Nanobody variants against a Rhizobium DUF2293 domain-containing protein

Target, the DUF2293 domain-containing protein from Rhizobium: MPKYTVDKVSDHIRKHHPRCPEFAVNFFAAEVAKKKWRGASIGKAVGITMQNYLRHNMTRYEGLLLAGVSREDARRLVKPKIDRMIRSWR

Starting nanobody, numbered sequentially like the target: EVKLVESGGGLVQPGGSLRLSCAASGFTVSDHDMGWYRQTPGKQRDLVADINMLFEIYYGDSVKGRFTISRDNTKNTVYLQMNSLKPEDTAVYYCAADIGSNLGRVYWGQGTQVTVSS

In silico complex, binder last:
Amino acid sequence: MPKYTVDKVSDHIRKHHPRCPEFAVNFFAAEVAKKKWRGASIGKAVGITMQNYLRHNMTRYEGLLLAGVSREDARRLVKPKIDRMIRSWR
Amino acid sequence: EVKLVESGGGLVQPGGSLRLSCAASGFTVSDHDMGWYRQTPGKQRDLVADINMLFEIYYGDSVKGRFTISRDNTKNTVYLQMNSLKPEDTAVYYCAADIGSNLGRVYWGQGTQVTVSS
Repeated sequence: MPKYTVDKVSDHIRKHHPRCPEFAVNFFAAEVAKKKWRGASIGKAVGITMQNYLRHNMTRYEGLLLAGVSREDARRLVKPKIDRMIRSWR
Repeated sequence: EVKLVESGGGLVQPGGSLRLSCAASGFTVSDHDMGWYRQTPGKQRDLVADINMLFEIYYGDSVKGRFTISRDNTKNTVYLQMNSLKPEDTAVYYCAADIGSNLGRVYWGQGTQVTVSS
């Protein structure tokens, strides 16, 4: 199972997300490098890592769950904010 | 400065209607996820209606078919049209905006009381 190096992940993020701040590049690269990825390209691993972090830390997702919204509906409702944040790094 | 001001609450008989307004300043409502919550004393705030940046809408099960969330971008205002009101709809209603870019912060208005009673 592939385990990506921090340098390889950092280079990938800088290429595909050139407006991503350097501190965030370093953070996401470290998070991706901690795991062994099953069947995921480096781009998929980066995308999953970014989406998971943003959903839990930068959206109202957890608040929606506490208010009784299902996981499926809460993910759908916050996805546009996640996509906007990631897109702002292009 | 972010500010949310609810209005339109009041006393109404069962079966009646009210329209709540949430006037926003300091941000553009169409750029952010907006919602209406309600709270009765001693309970957690319940989600009544949510509208996201792509205009996808969620309603709580107890209000589906009776309540409608909408936006007027020219007035920077979010509405909650409440029809077929029931005594169990009695609560303080709060407008909420998810504006934070760094921490996902939700801003709340002060609330408006809705009382449904014979």

All structures and outcomes here are model predictions, not experimental measurements.

Round 1. D to P at position 98, in the binder's CDR3, is predicted to make binding far worse. D98 forms salt bridges with target R60 and K81 and hydrogen-bonds to the R60 backbone. Proline can do neither, which probably explains why the variant cannot be placed reliably. The starting design remains the incumbent.

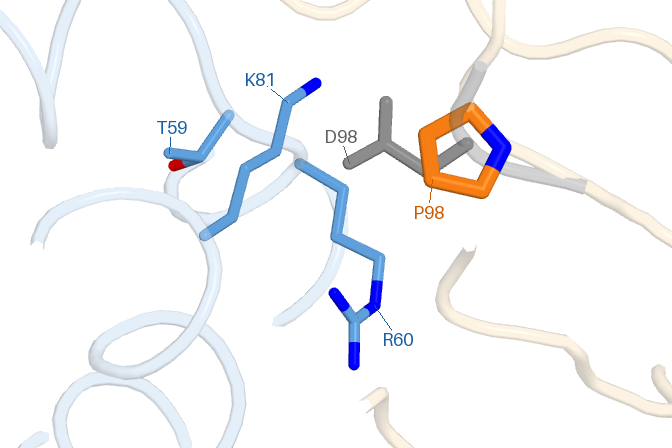
D to P at position 98, overlaid on the earlier pose, with the old side chain gray, the new one orange and target T59, R60 and K81 blue. In every panel, a dashed line is a polar contact in that particular model; the text goes by what most predictions agree on, which may be fewer bonds.

Round 2. Modeling suggests that L to A at position 54, in CDR2, brings a large gain in affinity. Alanine still rests on target P80, and the framework now joins in: binder Y37 meets target A67, while binder L47 forms a backbone hydrogen bond with A67 and touches target V69. The smaller side chain may let the nanobody settle closer. This variant becomes the incumbent.

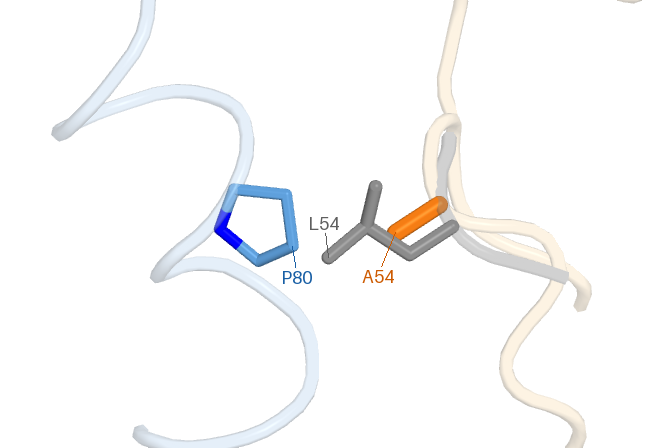
L to A at position 54, with target P80.

Round 3. Scoring N to T at position 52, in CDR2, predicts far poorer binding. N52 hydrogen-bonds to the backbone of target L77, whereas threonine only leans against that residue. Its shorter, branched side chain probably cannot reach the same partner.

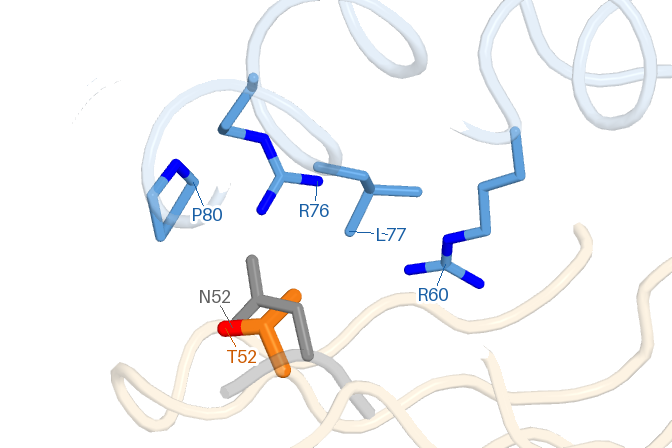
N to T at position 52, with target R60, R76, L77 and P80.

Round 4. The variant with N to R at position 102 is expected to bind about as well as the incumbent. This CDR3 asparagine has no stable contact, and arginine only grazes target N57 and M58, apparently too lightly to matter. N102 stays.

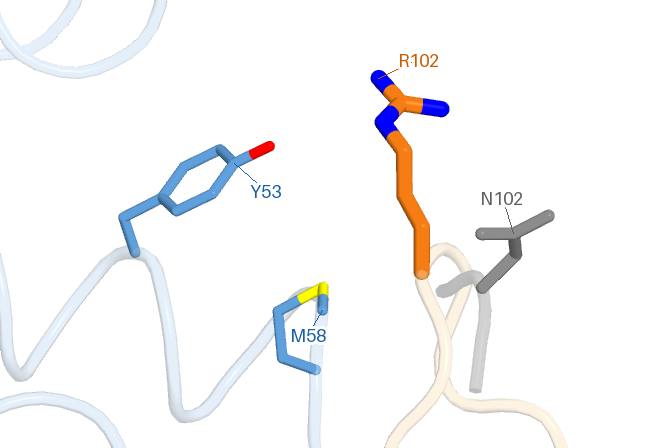
N to R at position 102, with target Y53 and M58.

Round 5. L to I at position 103, in CDR3, makes no appreciable difference to predicted binding. Leucine brushes target N57 and M58, and isoleucine extends that faint contact to H56 and T59. Neither isomer packs firmly, and L103 stays.

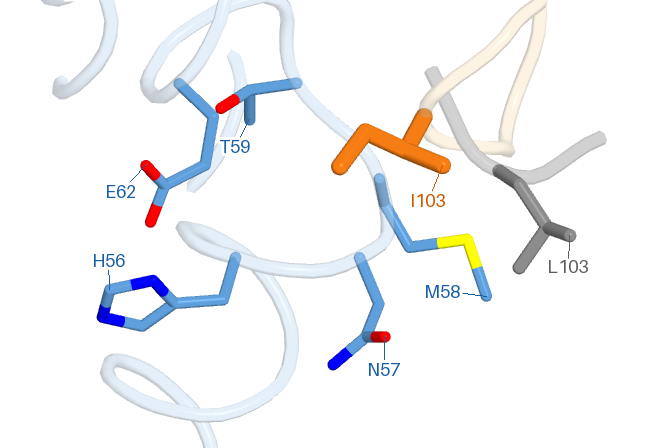
L to I at position 103, with target H56, N57, M58 and T59.

Round 6. With E to R at position 56, in CDR2, the binder loses much of its modeled affinity. E56 lies at the fringe of target R76, L77 and P80, and the arginine variant finds no dependable binding position. Repulsion from target R76 is a plausible cause, since charges interact even without close packing.

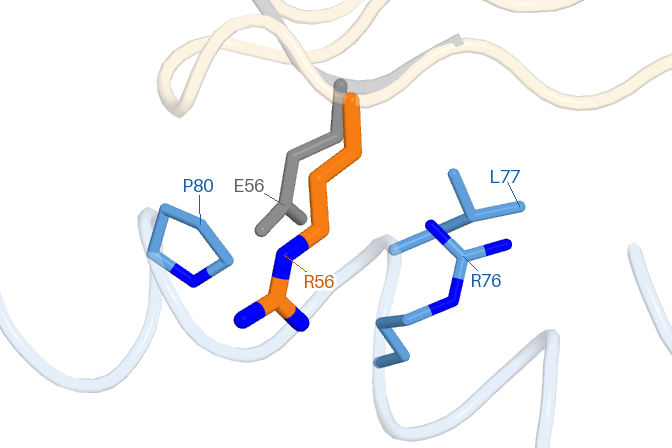
E to R at position 56, overlaid on the earlier pose, with target R76, L77 and P80.

Round 7. The prediction for Y to D at position 58, in CDR2, is much weaker binding. The tyrosine lies against target V69, D73 and L77, while the variant's placement is uncertain. Aspartate would remove a broad packing surface and put a negative charge near D73, and both may contribute.

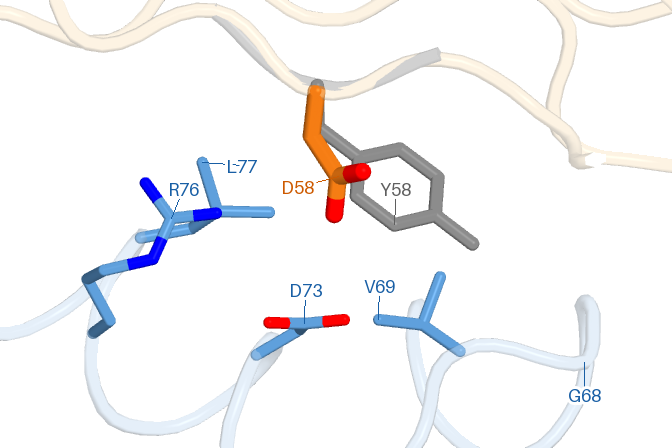
Y to D at position 58, overlaid on the earlier pose, with target V69, D73 and L77.

Round 8. For H to N at position 32, in CDR1, the expected result is about the same binding. Both residues only skim target R84. The backbone hydrogen bond between binder L47 and target A67 disappears at no evident cost, and the mutation is not kept.

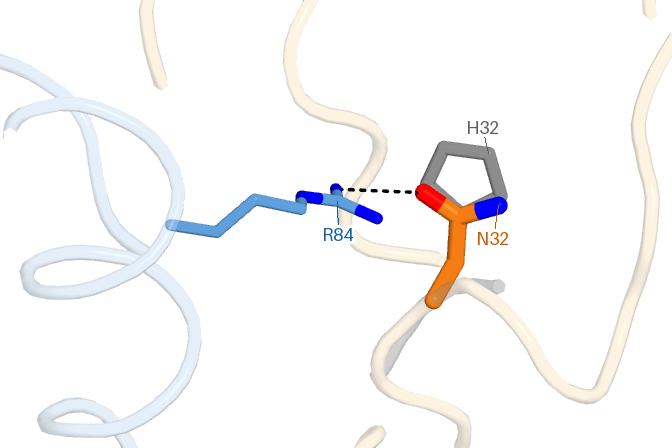
H to N at position 32, with target R84.

Round 9. I to E at position 99, in CDR3, makes computed binding far worse. Isoleucine has no persistent target contact, and glutamate adds a hydrogen bond from its backbone to target K81, so the contacts do not explain the loss. The isoleucine may help support the loop's shape.

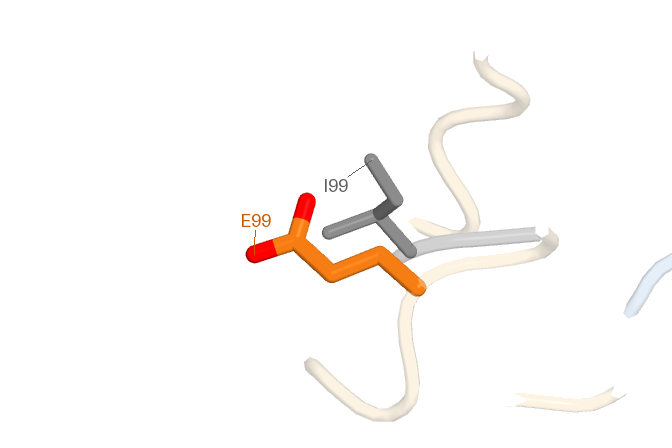
I to E at position 99, with no target residue close enough to draw.

Round 10. Modeling suggests that the binder gains affinity with G to L at position 100, in CDR3. Glycine scarcely reaches target M58 and K81, but leucine packs against K81 and R84, probably using the hydrocarbon stems of these charged residues. Binder D98 and V106 gain packing with target T59 and R60 respectively, and the binder's I99 backbone hydrogen-bonds to K81. Although binder D31 loses its backbone hydrogen bond to R84, this variant becomes the incumbent.

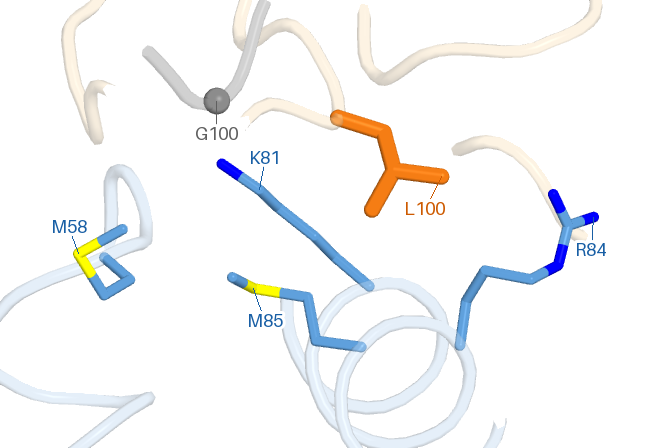
G to L at position 100, with target M58, K81, R84 and M85.

Round 11. Scoring N to R at position 102 on the new incumbent predicts essentially unchanged binding. Either side chain makes only glancing contact with target M58, so the added length and charge seem to find no partner. N102 stays.

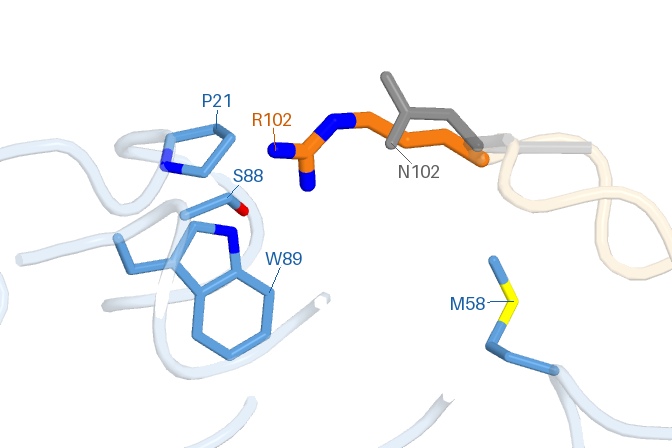
N to R at position 102, with target P21, M58, S88 and W89.

Round 12. The variant with A to Y at position 54 is expected to bind far worse. Alanine sits against target P80, whereas tyrosine yields no convincing complex. Since leucine also does much worse than alanine, there appears to be little room for bulk here.

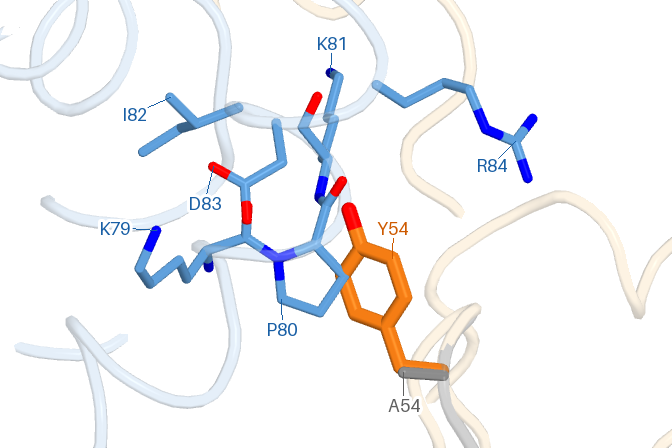
A to Y at position 54, overlaid on the earlier pose, with target K79 through R84.

Round 13. L to P at position 103 leaves predicted binding about where it is. Leucine lightly touches target M58, while proline nestles against M58 and M85. The closer contact brings no clear benefit, and the incumbent stands.

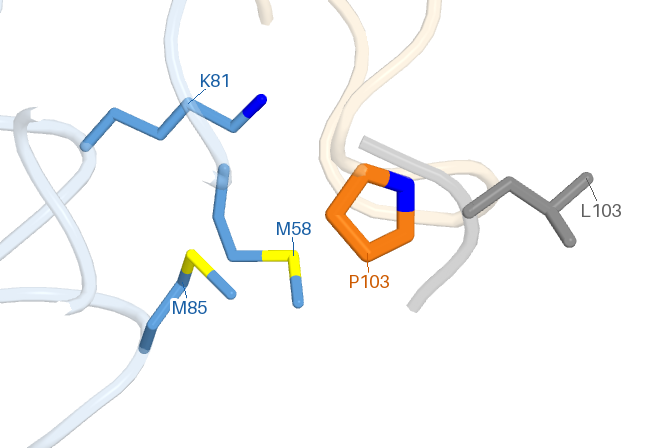
L to P at position 103, with target M58, K81 and M85.

Round 14. With H to A at position 32, the binder gains modeled affinity. Neither residue holds a steady target contact, but neighboring binder D31 now forms a salt bridge with target R84. Packing is lost between binder Y37 and target A67, and between binder L100 and target K81. The benefit looks indirect: alanine may let CDR1 adjust in a way that the larger asparagine, tried on an earlier incumbent, does not. This variant becomes the incumbent.

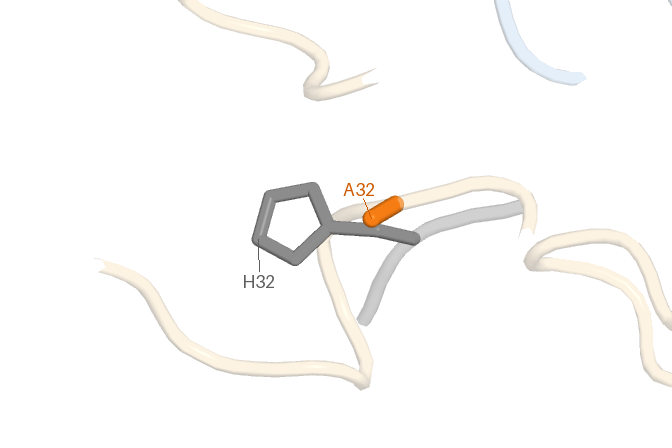
H to A at position 32, with no target residue close enough to draw.

Round 15. The prediction for L to P at position 103, now alongside binder A32, is roughly unchanged binding. Leucine already packs against target M58 in this incumbent, and proline adds M85 without a clear gain. L103 stays.

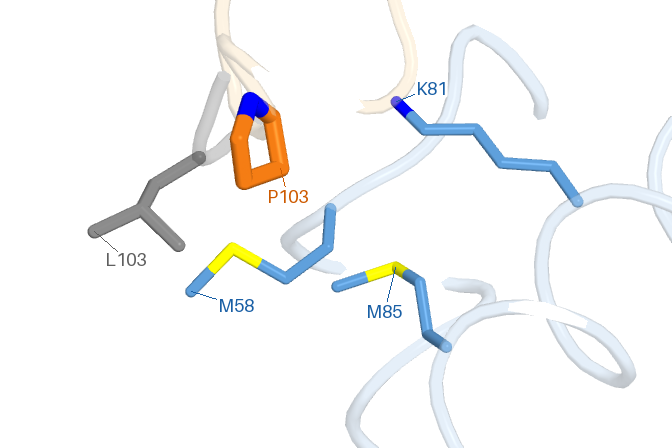
L to P at position 103, with target M58, K81 and M85.

Round 16. For F to G at position 55, in CDR2, expected binding is about the same. Neither residue engages the target consistently, which may be why the whole aromatic ring is dispensable. The mutation is not kept.

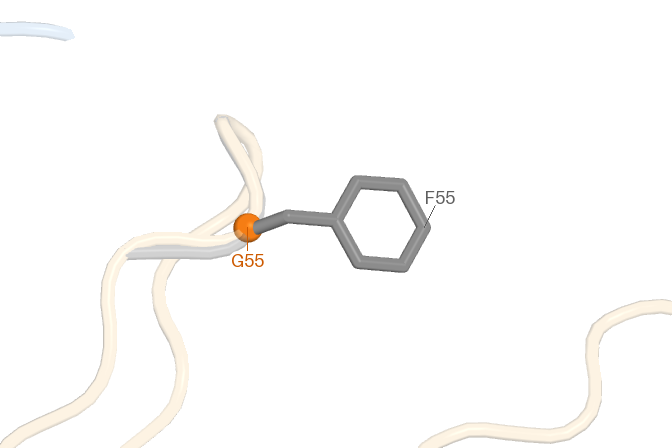
F to G at position 55, with no target residue close enough to draw.

Round 17. N to L at position 52 is predicted to make binding worse. Asparagine hydrogen-bonds to the target's L77 backbone and touches P80, while leucine simply packs against L77. The salt bridge from binder D31 to target R84 also goes, as does packing of binder D33 on target R60 and binder M53 on P80. Binder Y37 and L47 regain target A67, and binder G104 forms a backbone hydrogen bond with target M58, but these apparently do not compensate. As with threonine, the missing amide is the likely problem.

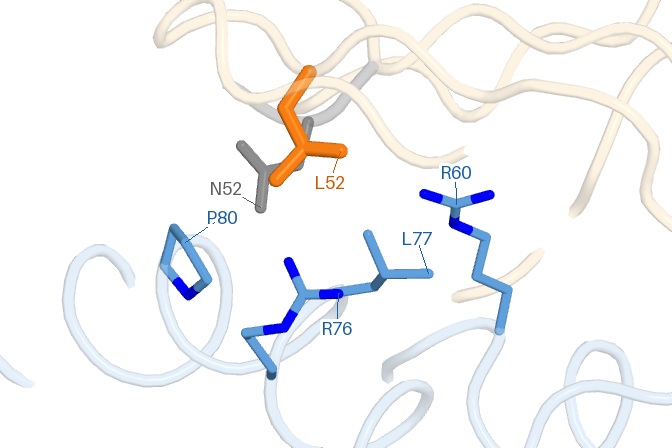
N to L at position 52, with target R60, R76, L77 and P80.

Round 18. Modeling suggests that D to Q at position 98 causes a large loss of affinity. Glutamine keeps the packing with target T59 and R60 and the hydrogen bond to the R60 backbone, but loses the packing with K81 and the salt bridges to R60 and K81. Taken with the proline result, this points to the negative charge as the important feature.

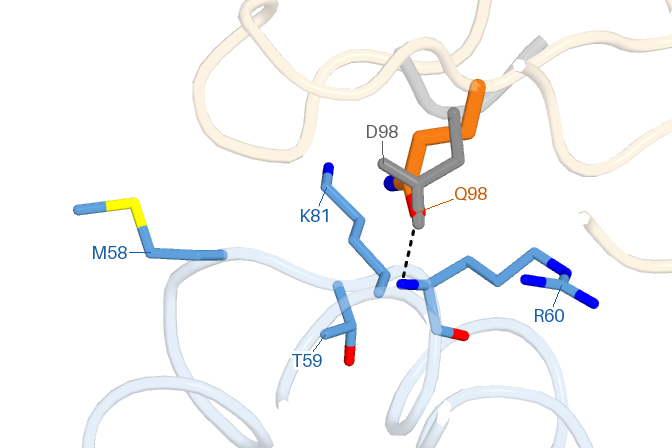
D to Q at position 98, with target M58, T59, R60 and K81.

Round 19. Scoring Y to P at position 58 predicts far poorer binding. Tyrosine covers target V69, D73 and L77, and no trustworthy arrangement emerges with proline. Proline may distort the backbone, but the similar result with aspartate suggests that losing the aromatic ring matters in itself.

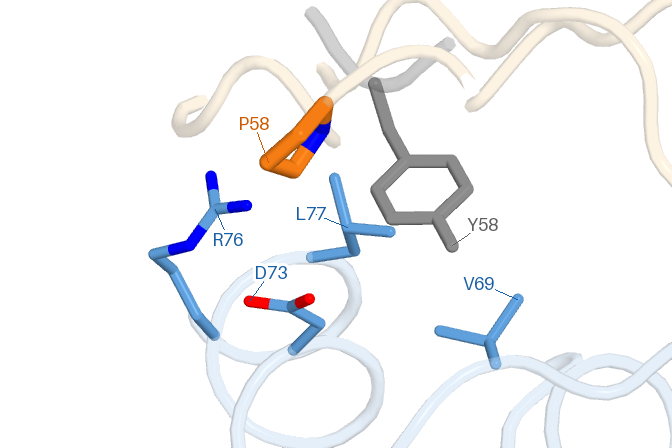
Y to P at position 58, overlaid on the earlier pose, with target V69, D73, R76 and L77.

The best design overall is the incumbent from round 14, carrying L to A at position 54, G to L at position 100 and H to A at position 32. It is predicted to bind far better than the start, with a confidently modeled interface.

Final nanobody: EVKLVESGGGLVQPGGSLRLSCAASGFTVSDADMGWYRQTPGKQRDLVADINMAFEIYYGDSVKGRFTISRDNTKNTVYLQMNSLKPEDTAVYYCAADILSNLGRVYWGQGTQVTVSS

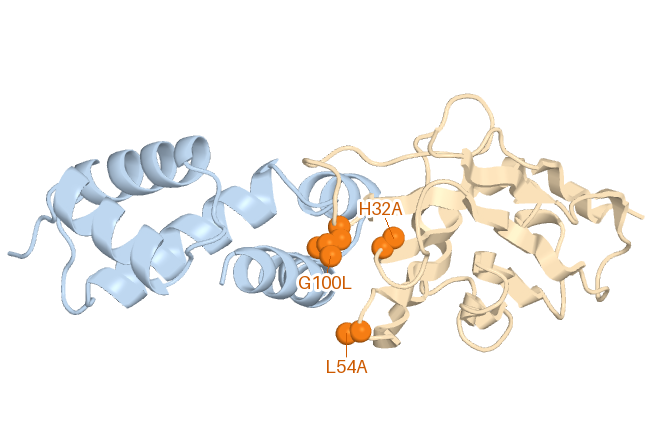
The final complex, with the target pale blue, the binder pale orange and the side chains that differ from the start as orange spheres.

Against this target, the predictions favor acidic binder residues facing its basic side chains. D98 pairs with target R60 and K81, D33 and D50 also pair with R60, and D31 pairs with target R84. Of these acidic positions, only 98 is tested by mutation.

In CDR2, they favor asparagine at 52 to hydrogen-bond to the target's L77 backbone, a small residue at 54 against target P80, and tyrosine at 58 across target V69, D73 and L77. Binder M53 adds hydrophobic packing on target P80, K81 and R84, as does binder L100 on R84 and M85. Alanine at binder position 32 seems to help indirectly, while positions 55, 102 and 103 tolerate the mutations tried.

The changes to avoid in the binder, according to the predictions, are removing the charge at 98, the amide at 52 or the aromatic ring at 58, adding bulk at 54, reversing the charge at 56, and placing glutamate at 99.